Interviewer: The target is an HPr domain-containing protein from Blautia.

Target sequence: MKKQTITISDLEKSCKHPFSELVGTACRFQSKILLSCGETQINAKSIMGVMAFNLSPGTSIDIIAEGPDEDMAVKAIEAFLLCR

Starting antibody Fv, with heavy (HC) and light (LC) chains each numbered sequentially: VH: EVQLVESGAEVKKPGASVKVSCKASGYTVTRAFFHWVRQAPGQRLEWMGWINFYNGNTKYSQKFQDRVTITRDTSASTAYMELSSLRSEDTAIYYCARGAIPIDEGEDYSLPFYMYYWGQGTLVTVSS VL: QSALTQPASVSGSPGQSITISCTGTSSDVEGYIGVSWFQQHPGKAPKLMLYDVSKRPSGVSSRFSGSKSGNTASLTISGLQAEDEADYYCSSVTGSRKWVFGGGTKLTVL

Co-folded model of the target and the binder:
Amino acid sequence: MKKQTITISDLEKSCKHPFSELVGTACRFQSKILLSCGETQINAKSIMGVMAFNLSPGTSIDIIAEGPDEDMAVKAIEAFLLCR
Amino acid sequence: EVQLVESGAEVKKPGASVKVSCKASGYTVTRAFFHWVRQAPGQRLEWMGWINFYNGNTKYSQKFQDRVTITRDTSASTAYMELSSLRSEDTAIYYCARGAIPIDEGEDYSLPFYMYYWGQGTLVTVSS
Amino acid sequence: QSALTQPASVSGSPGQSITISCTGTSSDVEGYIGVSWFQQHPGKAPKLMLYDVSKRPSGVSSRFSGSKSGNTASLTISGLQAEDEADYYCSSVTGSRKWVFGGGTKLTVL
């Protein structure tokens, strides 16, 4: 299991379709990927979960991945959420 | 057993504002979204906007964004919708709706974003 | 601007199955997502019958089922009963997290 805490950048200014692109990025990996903020935890591979999650700029969240490619999954999701 | 209770019917003149409240009964829930939906007599449902109860962020329909303000009071488990510059075509029933919170591990974590529970509706009449 | 198109009315006899369609167009995403279906009896608030295309809330009969193919979602009601006579609305969320409703379908049970 790999966990990384990050502060989200302004995704809607950086990306035309941030929610679908986040889900698309997550779906490239075999690992289970969760995003967590406070008591809320969602599957990053679920478009409706991502829509329901607090992706506001400046929000501190945890990226949690578990699986054979967990290290690469966390890095990719982190890069996306930081607009890199 | 979530119940959403809206404030009573209102009669307003053109140009006025109205503020409708929606109180959720039972346990205070900060993870859910509250939605406001209106329905003019004989017309379709129109989504007006939502508020994320956790952080207070809102999203509005383009049609209403210049006139609608949605707020919340988390300690009272209450959402509010204020519509300004009222016109006769704003005569409608105004519903609040709230997401559900998944209680089982297998339930959909997106449930808080859907319009799962509904209030009884508040009739707002705009006439001169 | 995204829109959801439903037939204005459908009818069926008790015991039959009927299907109500909901077709969307969107330049933001391929088809609408999070498709929900609501039943509304006259003078009553809407009731959620299906969410995320095919998932049923607690207490909703398995006679109500949903599917989606391309940009068209479908609500199917099997074993029609008199109390199924109501207005039915689909809804969906756009890529910018705004919800839209279809125009509604009046179901008559003959």

The structures are computed rather than measured, so every effect on binding is a prediction.

Is HC F113M/LC G34F predicted to improve on the starting design?

Designer: No, it is a large step backward. HC Phe113 originally rests against target Met48, Met51 and Ala52, while LC Gly34 grazes Met48. The variant has no reliable pose. Losing the ring may weaken that nonpolar contact, or a bulky replacement for glycine may crowd it.

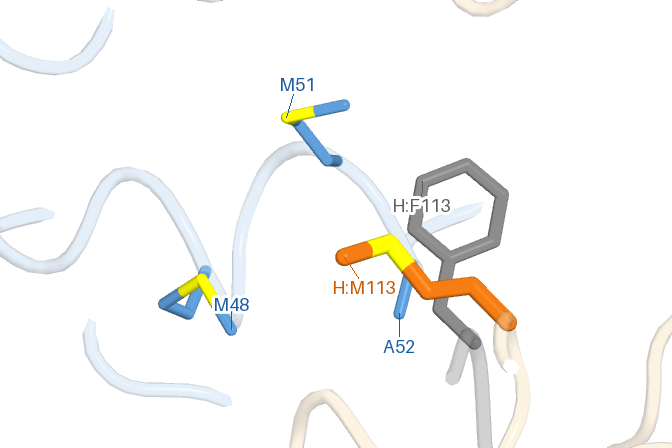
HC F113M beside target Met48, Met51 and Ala52, with the old side chain gray, the new one orange and target residues blue. Dashes in these pictures mark polar contacts in a single prediction; the text counts only contacts that most of the models share.

Interviewer: Does HC R31Y/F113V with LC I33P weaken or strengthen the predicted association?

Designer: It weakens it greatly, and the placement becomes uncertain. HC Arg31 only brushes target Glu39 and Thr40, but LC Ile33 lies against Ile47, Met48 and Met51. Changing it together with HC Phe113 probably undermines the hold on both methionines.

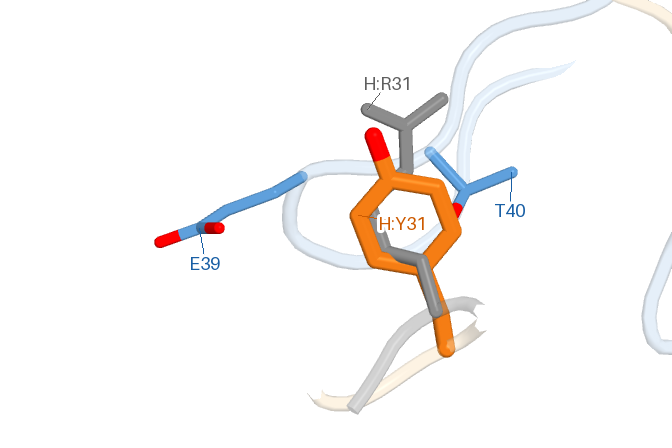
HC R31Y, overlaid on the earlier pose, near target Glu39 and Thr40.

Interviewer: In the model, does HC F33I/F113W with LC D28T tighten or loosen the complex?

Designer: It loosens it sharply, leaving no dependable pose. Both HC phenylalanines originally meet target Ala52, and LC Asp28 skims His17. Tryptophan keeps an aromatic ring at HC 113, so shape may matter too, although its effect isn't isolated.

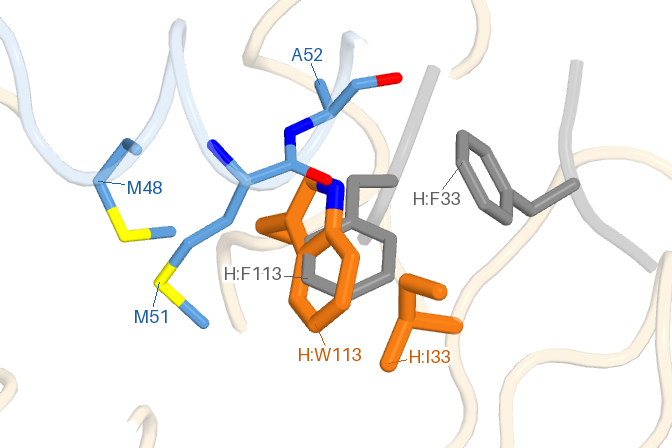
HC F113W and F33I beside target Met48, Met51 and Ala52.

Interviewer: Is HC Y109N/LC S96I worth synthesizing for tighter binding?

Designer: Yes, likely worth it: predicted binding improves, and this becomes the running best. HC Asn109 keeps the tyrosine's contact with target Ile42 and adds a hydrogen bond to the Gln41 backbone. A small amide plausibly suits the exposed backbone of this strand. LC 96 makes no lasting contact before or after, while LC Arg97 gains a hydrogen bond to the target's Phe53 backbone. Neither substitution is tested alone.

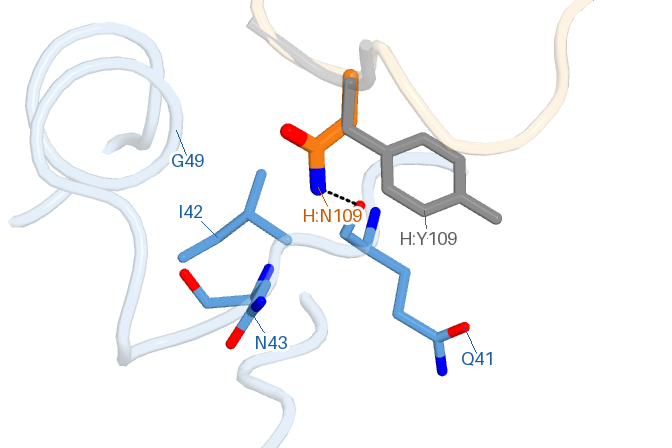
HC Y109N near target Gln41, Ile42, Asn43 and Gly49.

Interviewer: Would LC T94W/R97F be a predicted improvement on the running best?

Designer: No, a major setback, with no trustworthy pose. LC Arg97 leans on target Phe19 and Met51 and hydrogen-bonds to the Met51 and Phe53 backbone. Phenylalanine's side chain cannot donate such bonds. Tryptophan also adds bulk where LC Thr94 only grazes Met51, so either change could contribute.

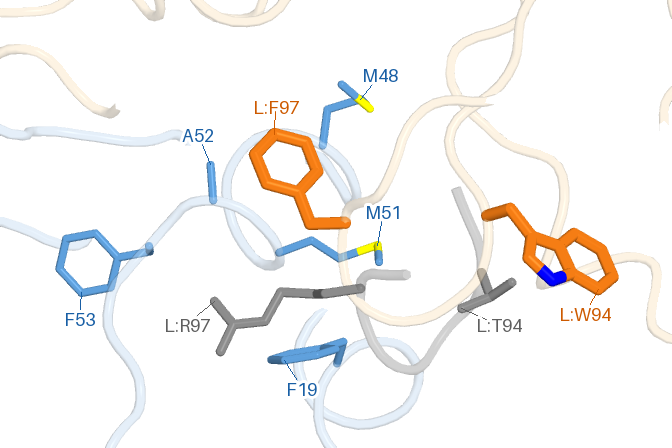
LC R97F and T94W near target Phe19, Met51 and Phe53.

Interviewer: Does HC R31E/N52R with LC G95L strengthen the modeled association or weaken it?

Designer: It weakens it severely, and no convincing pose emerges. Beforehand, HC Asn52 has no steady contact and LC Gly95 just brushes target Phe19 and Met51. HC Arg31 sits near target Glu39, where a glutamate could bring charge repulsion, though that is an inference.

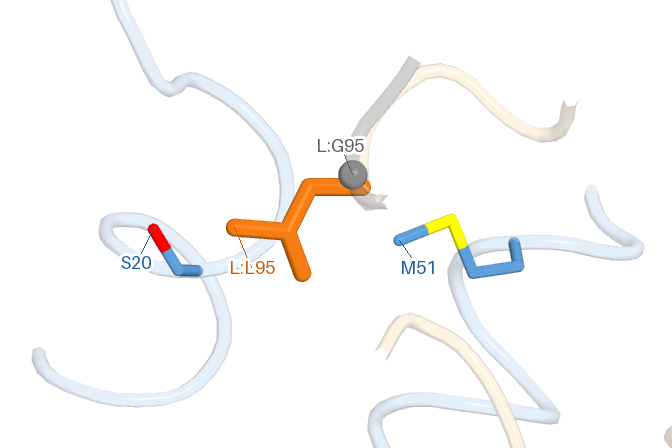
LC G95L, overlaid on the earlier pose, near target Ser20 and Met51.

Interviewer: Does HC N52R with LC G95L/K98R tighten or loosen the computed complex?

Designer: It tightens it, giving a new running best. HC Arg52 reaches where asparagine did not, hydrogen-bonding to the target's Ala52 and Phe53 backbone and resting against Asn54. Its long side chain seems suited to carbonyls at a helix end. LC Leu95 lightly touches target His17, Phe19, Ser20 and Met51, and LC 98 still has no steady contact. LC Val29 gains contact with target His17, and LC Arg97 gives up its Phe53 bond.

The previous round shares two of these substitutions, which casts suspicion on HC R31E, although LC K98R also differs.

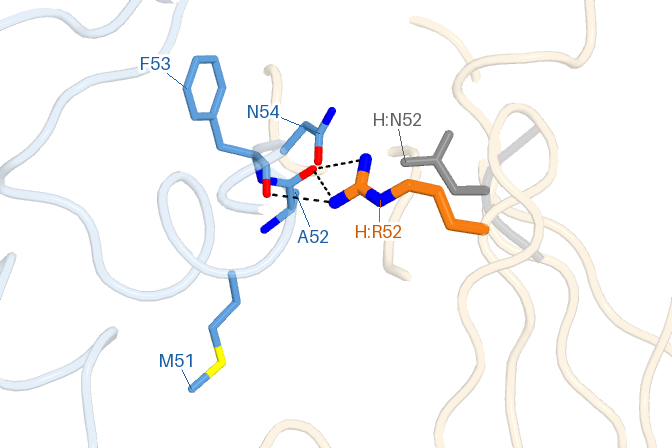
HC N52R beside target Ala52, Phe53 and Asn54.

Interviewer: Would HC R31M/F33W/N109T be worth making for tighter binding?

Designer: No, it is predicted to bind much worse. HC Thr109 retains target Ile42 but loses the Gln41 backbone bond. HC Trp33 merely skims Met51 and Ala52, where phenylalanine sat firmly against Ala52, and HC Met31 only grazes Thr40. LC Val29 and Val93 also lose contact with target His17 and Met51, respectively. A larger ring need not fit better.

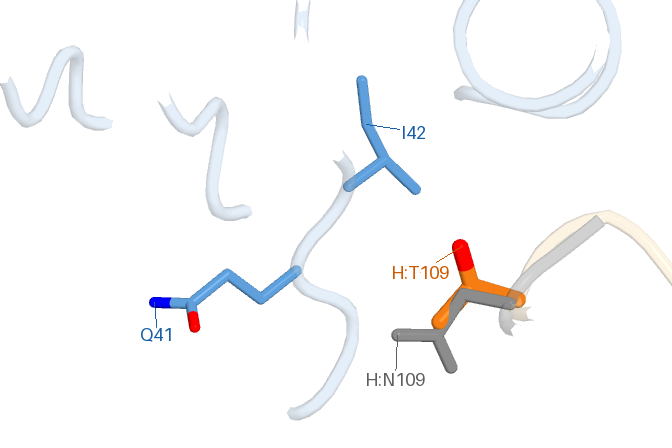
HC N109T beside target Gln41 and Ile42.

Interviewer: Is HC Y54Q with LC E30G/Y32F expected to improve on the running best?

Designer: Yes, an improvement, and it is carried forward. The contacts don't explain why. HC Tyr54 both touches and hydrogen-bonds to target Asn54 in the previous design, whereas glutamine hardly reaches it. Neither LC position holds a steady contact before or after.

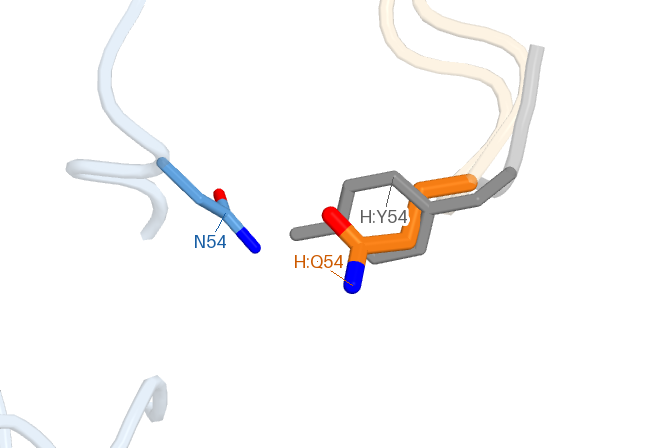
HC Y54Q beside target Asn54.

Interviewer: What does HC R52Y/LC R97K do to the predicted association?

Designer: It weakens it greatly, leaving the pose unresolved. This removes both the arginine bonded to the target's Ala52 and Phe53 backbone and the one bonded to Met51. Lysine preserves the charge at LC 97 but lacks arginine's flat, branched hydrogen-bonding group. Geometry may therefore matter, though the tyrosine could also account for the loss.

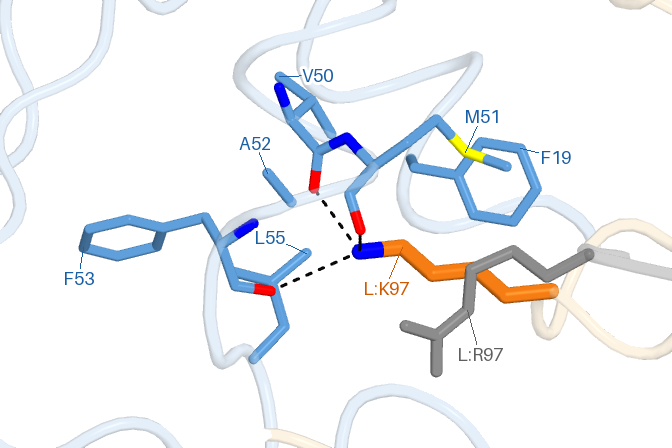
LC R97K near target Phe19, Met51, Ala52 and Phe53.

Interviewer: In the model, is the complex tighter or looser with HC Y114N and LC I33V/G34N?

Designer: Much looser. HC Asn114 loses tyrosine's contact with target Met48. LC Val33 only brushes Met48, where isoleucine covered Ile47 and Met51, and LC Asn34 loses glycine's faint touch on Met48. HC Phe113 and LC Trp99 also lose contact with that methionine, suggesting that its nonpolar enclosure works as a unit.

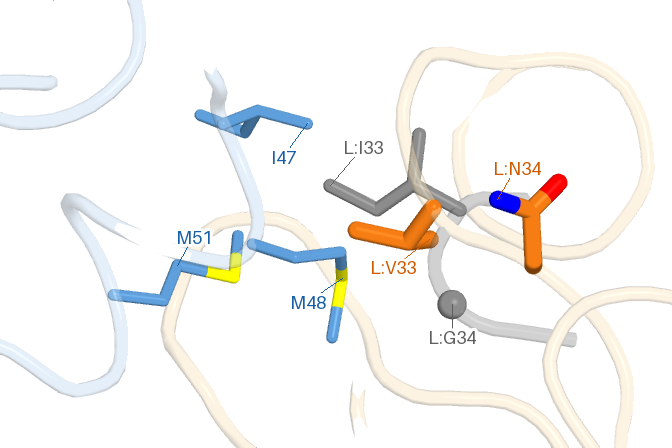
LC I33V and G34N near target Ile47, Met48 and Met51.

Interviewer: Should I synthesize HC S110Y/LC V93W if I want tighter binding?

Designer: No, expected binding is far worse, and the model finds no secure placement. HC Ser110 and LC Val93 both sit against target Met48, with the valine also meeting Met51. Two large rings probably overfill space that compact side chains already occupy.

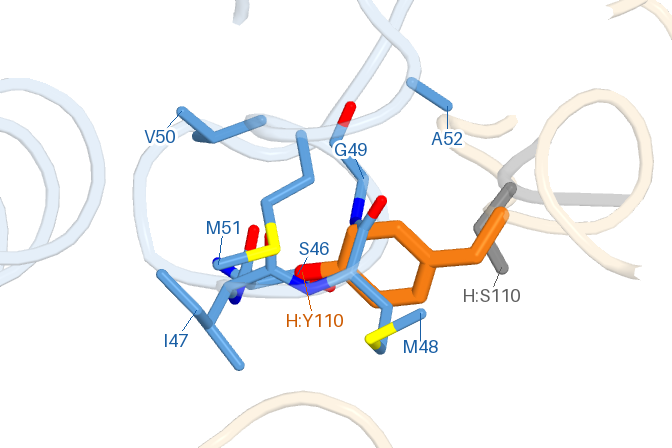
HC S110Y, overlaid on the earlier pose, near target Met48, Gly49 and Ala52.

Interviewer: Is HC F33N/R52N/S110Y predicted to beat the running best?

Designer: No, it falls far behind. HC Tyr110 does find room here, against target Met48 and Gly49. But neither asparagine holds a contact, so the HC 33 contact with target Ala52 and the HC 52 backbone bonds disappear. LC Trp99 also loses Met48. New contacts, LC Leu95 with target Ile47 and an LC Arg97 salt bridge to Glu12, apparently cannot compensate.

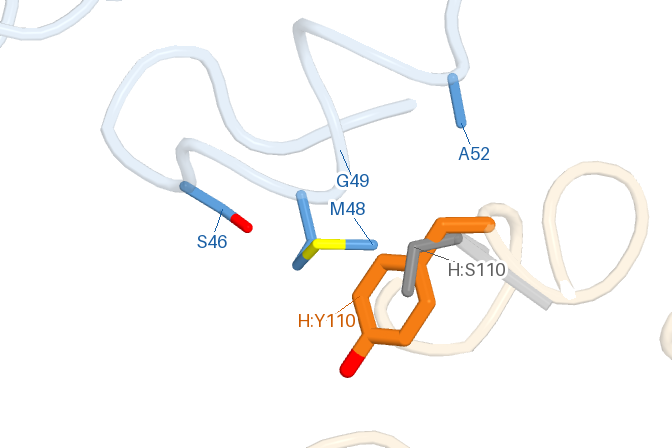
HC S110Y beside target Ser46, Met48, Gly49 and Ala52.

Interviewer: Does HC R31L/S110L/F113A weaken or strengthen the computed association?

Designer: It weakens it drastically, with no credible pose. In the running best, HC Arg31 hydrogen-bonds to target Thr40, which leucine's side chain cannot do. Alanine removes the ring covering target Met48, Met51 and Ala52, and extra bulk at HC 110, beside Met48, seems no substitute.

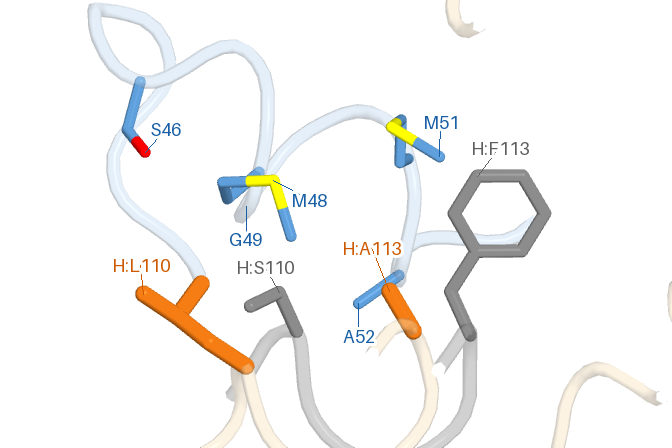
HC S110L and F113A near target Met48, Met51 and Ala52.

Interviewer: Does HC K59H/N109G with LC R97D tighten or loosen the modeled complex?

Designer: It loosens it greatly, and the arrangement is uncertain. Glycine removes the HC 109 side chain that meets target Gln41 and Ile42. Aspartate is short and negative, probably a poor replacement for LC Arg97 at target Phe19 and the Met51 backbone. HC Lys59 has only a glancing contact with target Glu12 to lose.

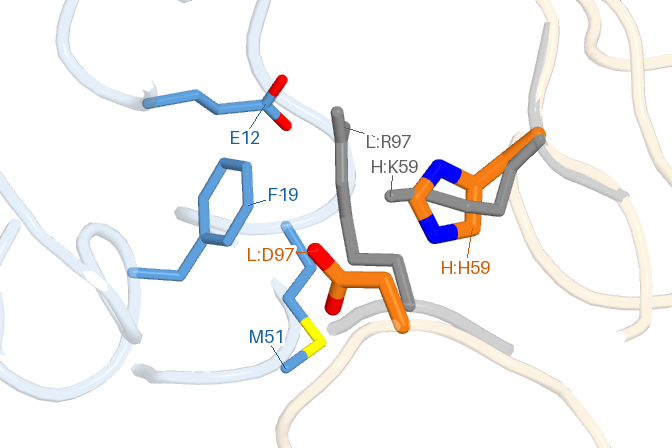
LC R97D and HC K59H, overlaid on the earlier pose, near target Glu12, Phe19 and Met51.

Interviewer: For tighter binding, is HC S110G with LC L95W/R97Y worth making?

Designer: No, it is predicted to bind far worse and has no settled pose. Glycine removes the serine side chain beside target Met48. Large rings replace LC Leu95, which now rests on target His17, and LC Arg97. Every Arg97 replacement so far accompanies an unreliable pose, though always alongside other substitutions.

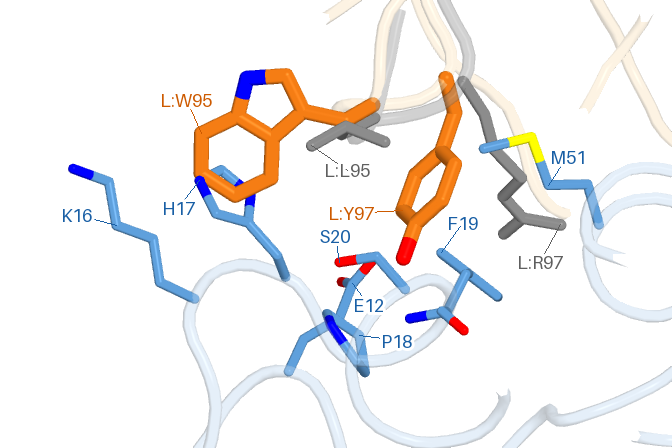
LC R97Y and L95W, overlaid on the earlier pose, near target His17, Phe19 and Met51.

Interviewer: Is HC R31H/K59P/Y114I a predicted improvement on the running best?

Designer: No, a big step backward. HC His31 touches target Thr40 without arginine's hydrogen bond, and HC Ile114 scarcely reaches Met48. HC Pro59 loses the faint contact with target Glu12, and nearby HC Asn57 loses its bond to Ser56, perhaps because proline distorts the local backbone. HC Gln54 gains a bond to target Asn54 and LC Asp52 meets Met48, but these seem insufficient.

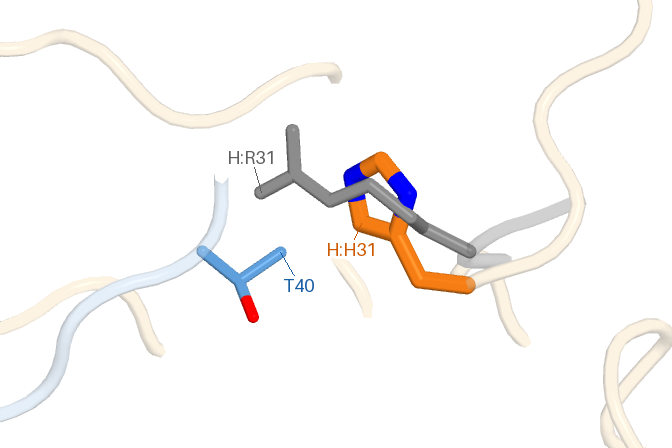
HC R31H beside target Thr40.

Interviewer: Does HC F33M/LC L95Y strengthen or weaken the predicted association?

Designer: It weakens it substantially. HC Met33 still touches target Ala52, while LC Tyr95 trades leucine's contact with target His17 for Ser20 and Ile47. LC Ile33 gains target Met48. LC Arg97 forms a salt bridge with target Glu12 but loses its Met51 backbone bond, which may be the more valuable interaction.

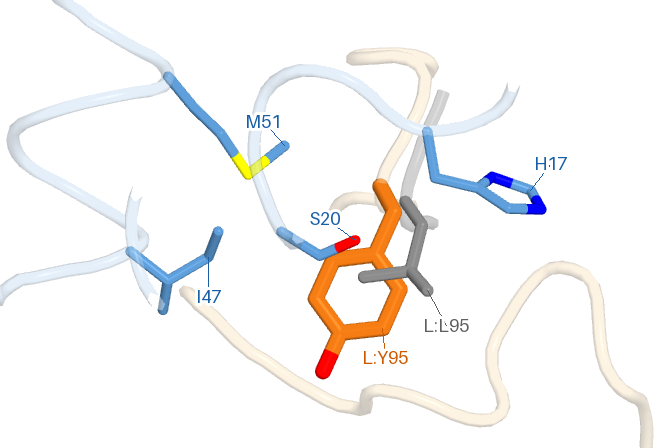
LC L95Y near target His17, Ser20, Ile47 and Met51.

Interviewer: Which design is best overall?

Designer: The one from round nine, combining HC N52R/Y54Q/Y109N with LC E30G/Y32F/G95L/S96I/K98R. It is predicted to bind far better than the start, with a confidently modeled interface.

Final sequence: VH: EVQLVESGAEVKKPGASVKVSCKASGYTVTRAFFHWVRQAPGQRLEWMGWIRFQNGNTKYSQKFQDRVTITRDTSASTAYMELSSLRSEDTAIYYCARGAIPIDEGEDNSLPFYMYYWGQGTLVTVSS VL: QSALTQPASVSGSPGQSITISCTGTSSDVGGFIGVSWFQQHPGKAPKLMLYDVSKRPSGVSSRFSGSKSGNTASLTISGLQAEDEADYYCSSVTLIRRWVFGGGTKLTVL

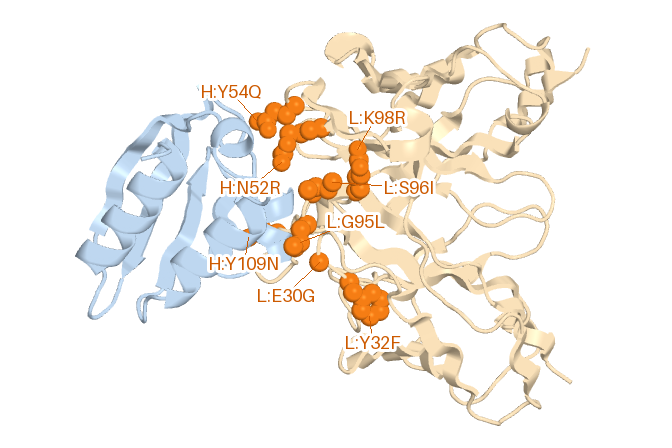
The whole final complex, with the target pale blue, the binder pale orange and side chains that differ from the start as orange spheres.

Interviewer: What does this target want from a binder?

Designer: The predictions favor a close-fitting, largely nonpolar cradle around the target helix carrying Ile47, Met48, Met51 and Ala52. That means aromatic rings at HC Phe33, Phe113 and Tyr114 and LC Trp99, branched side chains at LC Ile33 and Val93, and a compact HC Ser110.

Around it, they favor hydrogen bonds to the target's backbone: HC Arg52 to Ala52 and Phe53, LC Arg97 to Met51, and HC Asn109 to Gln41. At the rim, HC Arg31 bonds to target Thr40, HC Asn55 to Asn54 and Ser56, and HC Asn57 to Ser56, while LC Leu95 rests on His17.

They disfavor shrinking or crowding the cradle, replacing those arginines, and putting negative charge near target Glu39. Because every round changes several residues, these preferences are inferred from combinations, and no single substitution's contribution is established.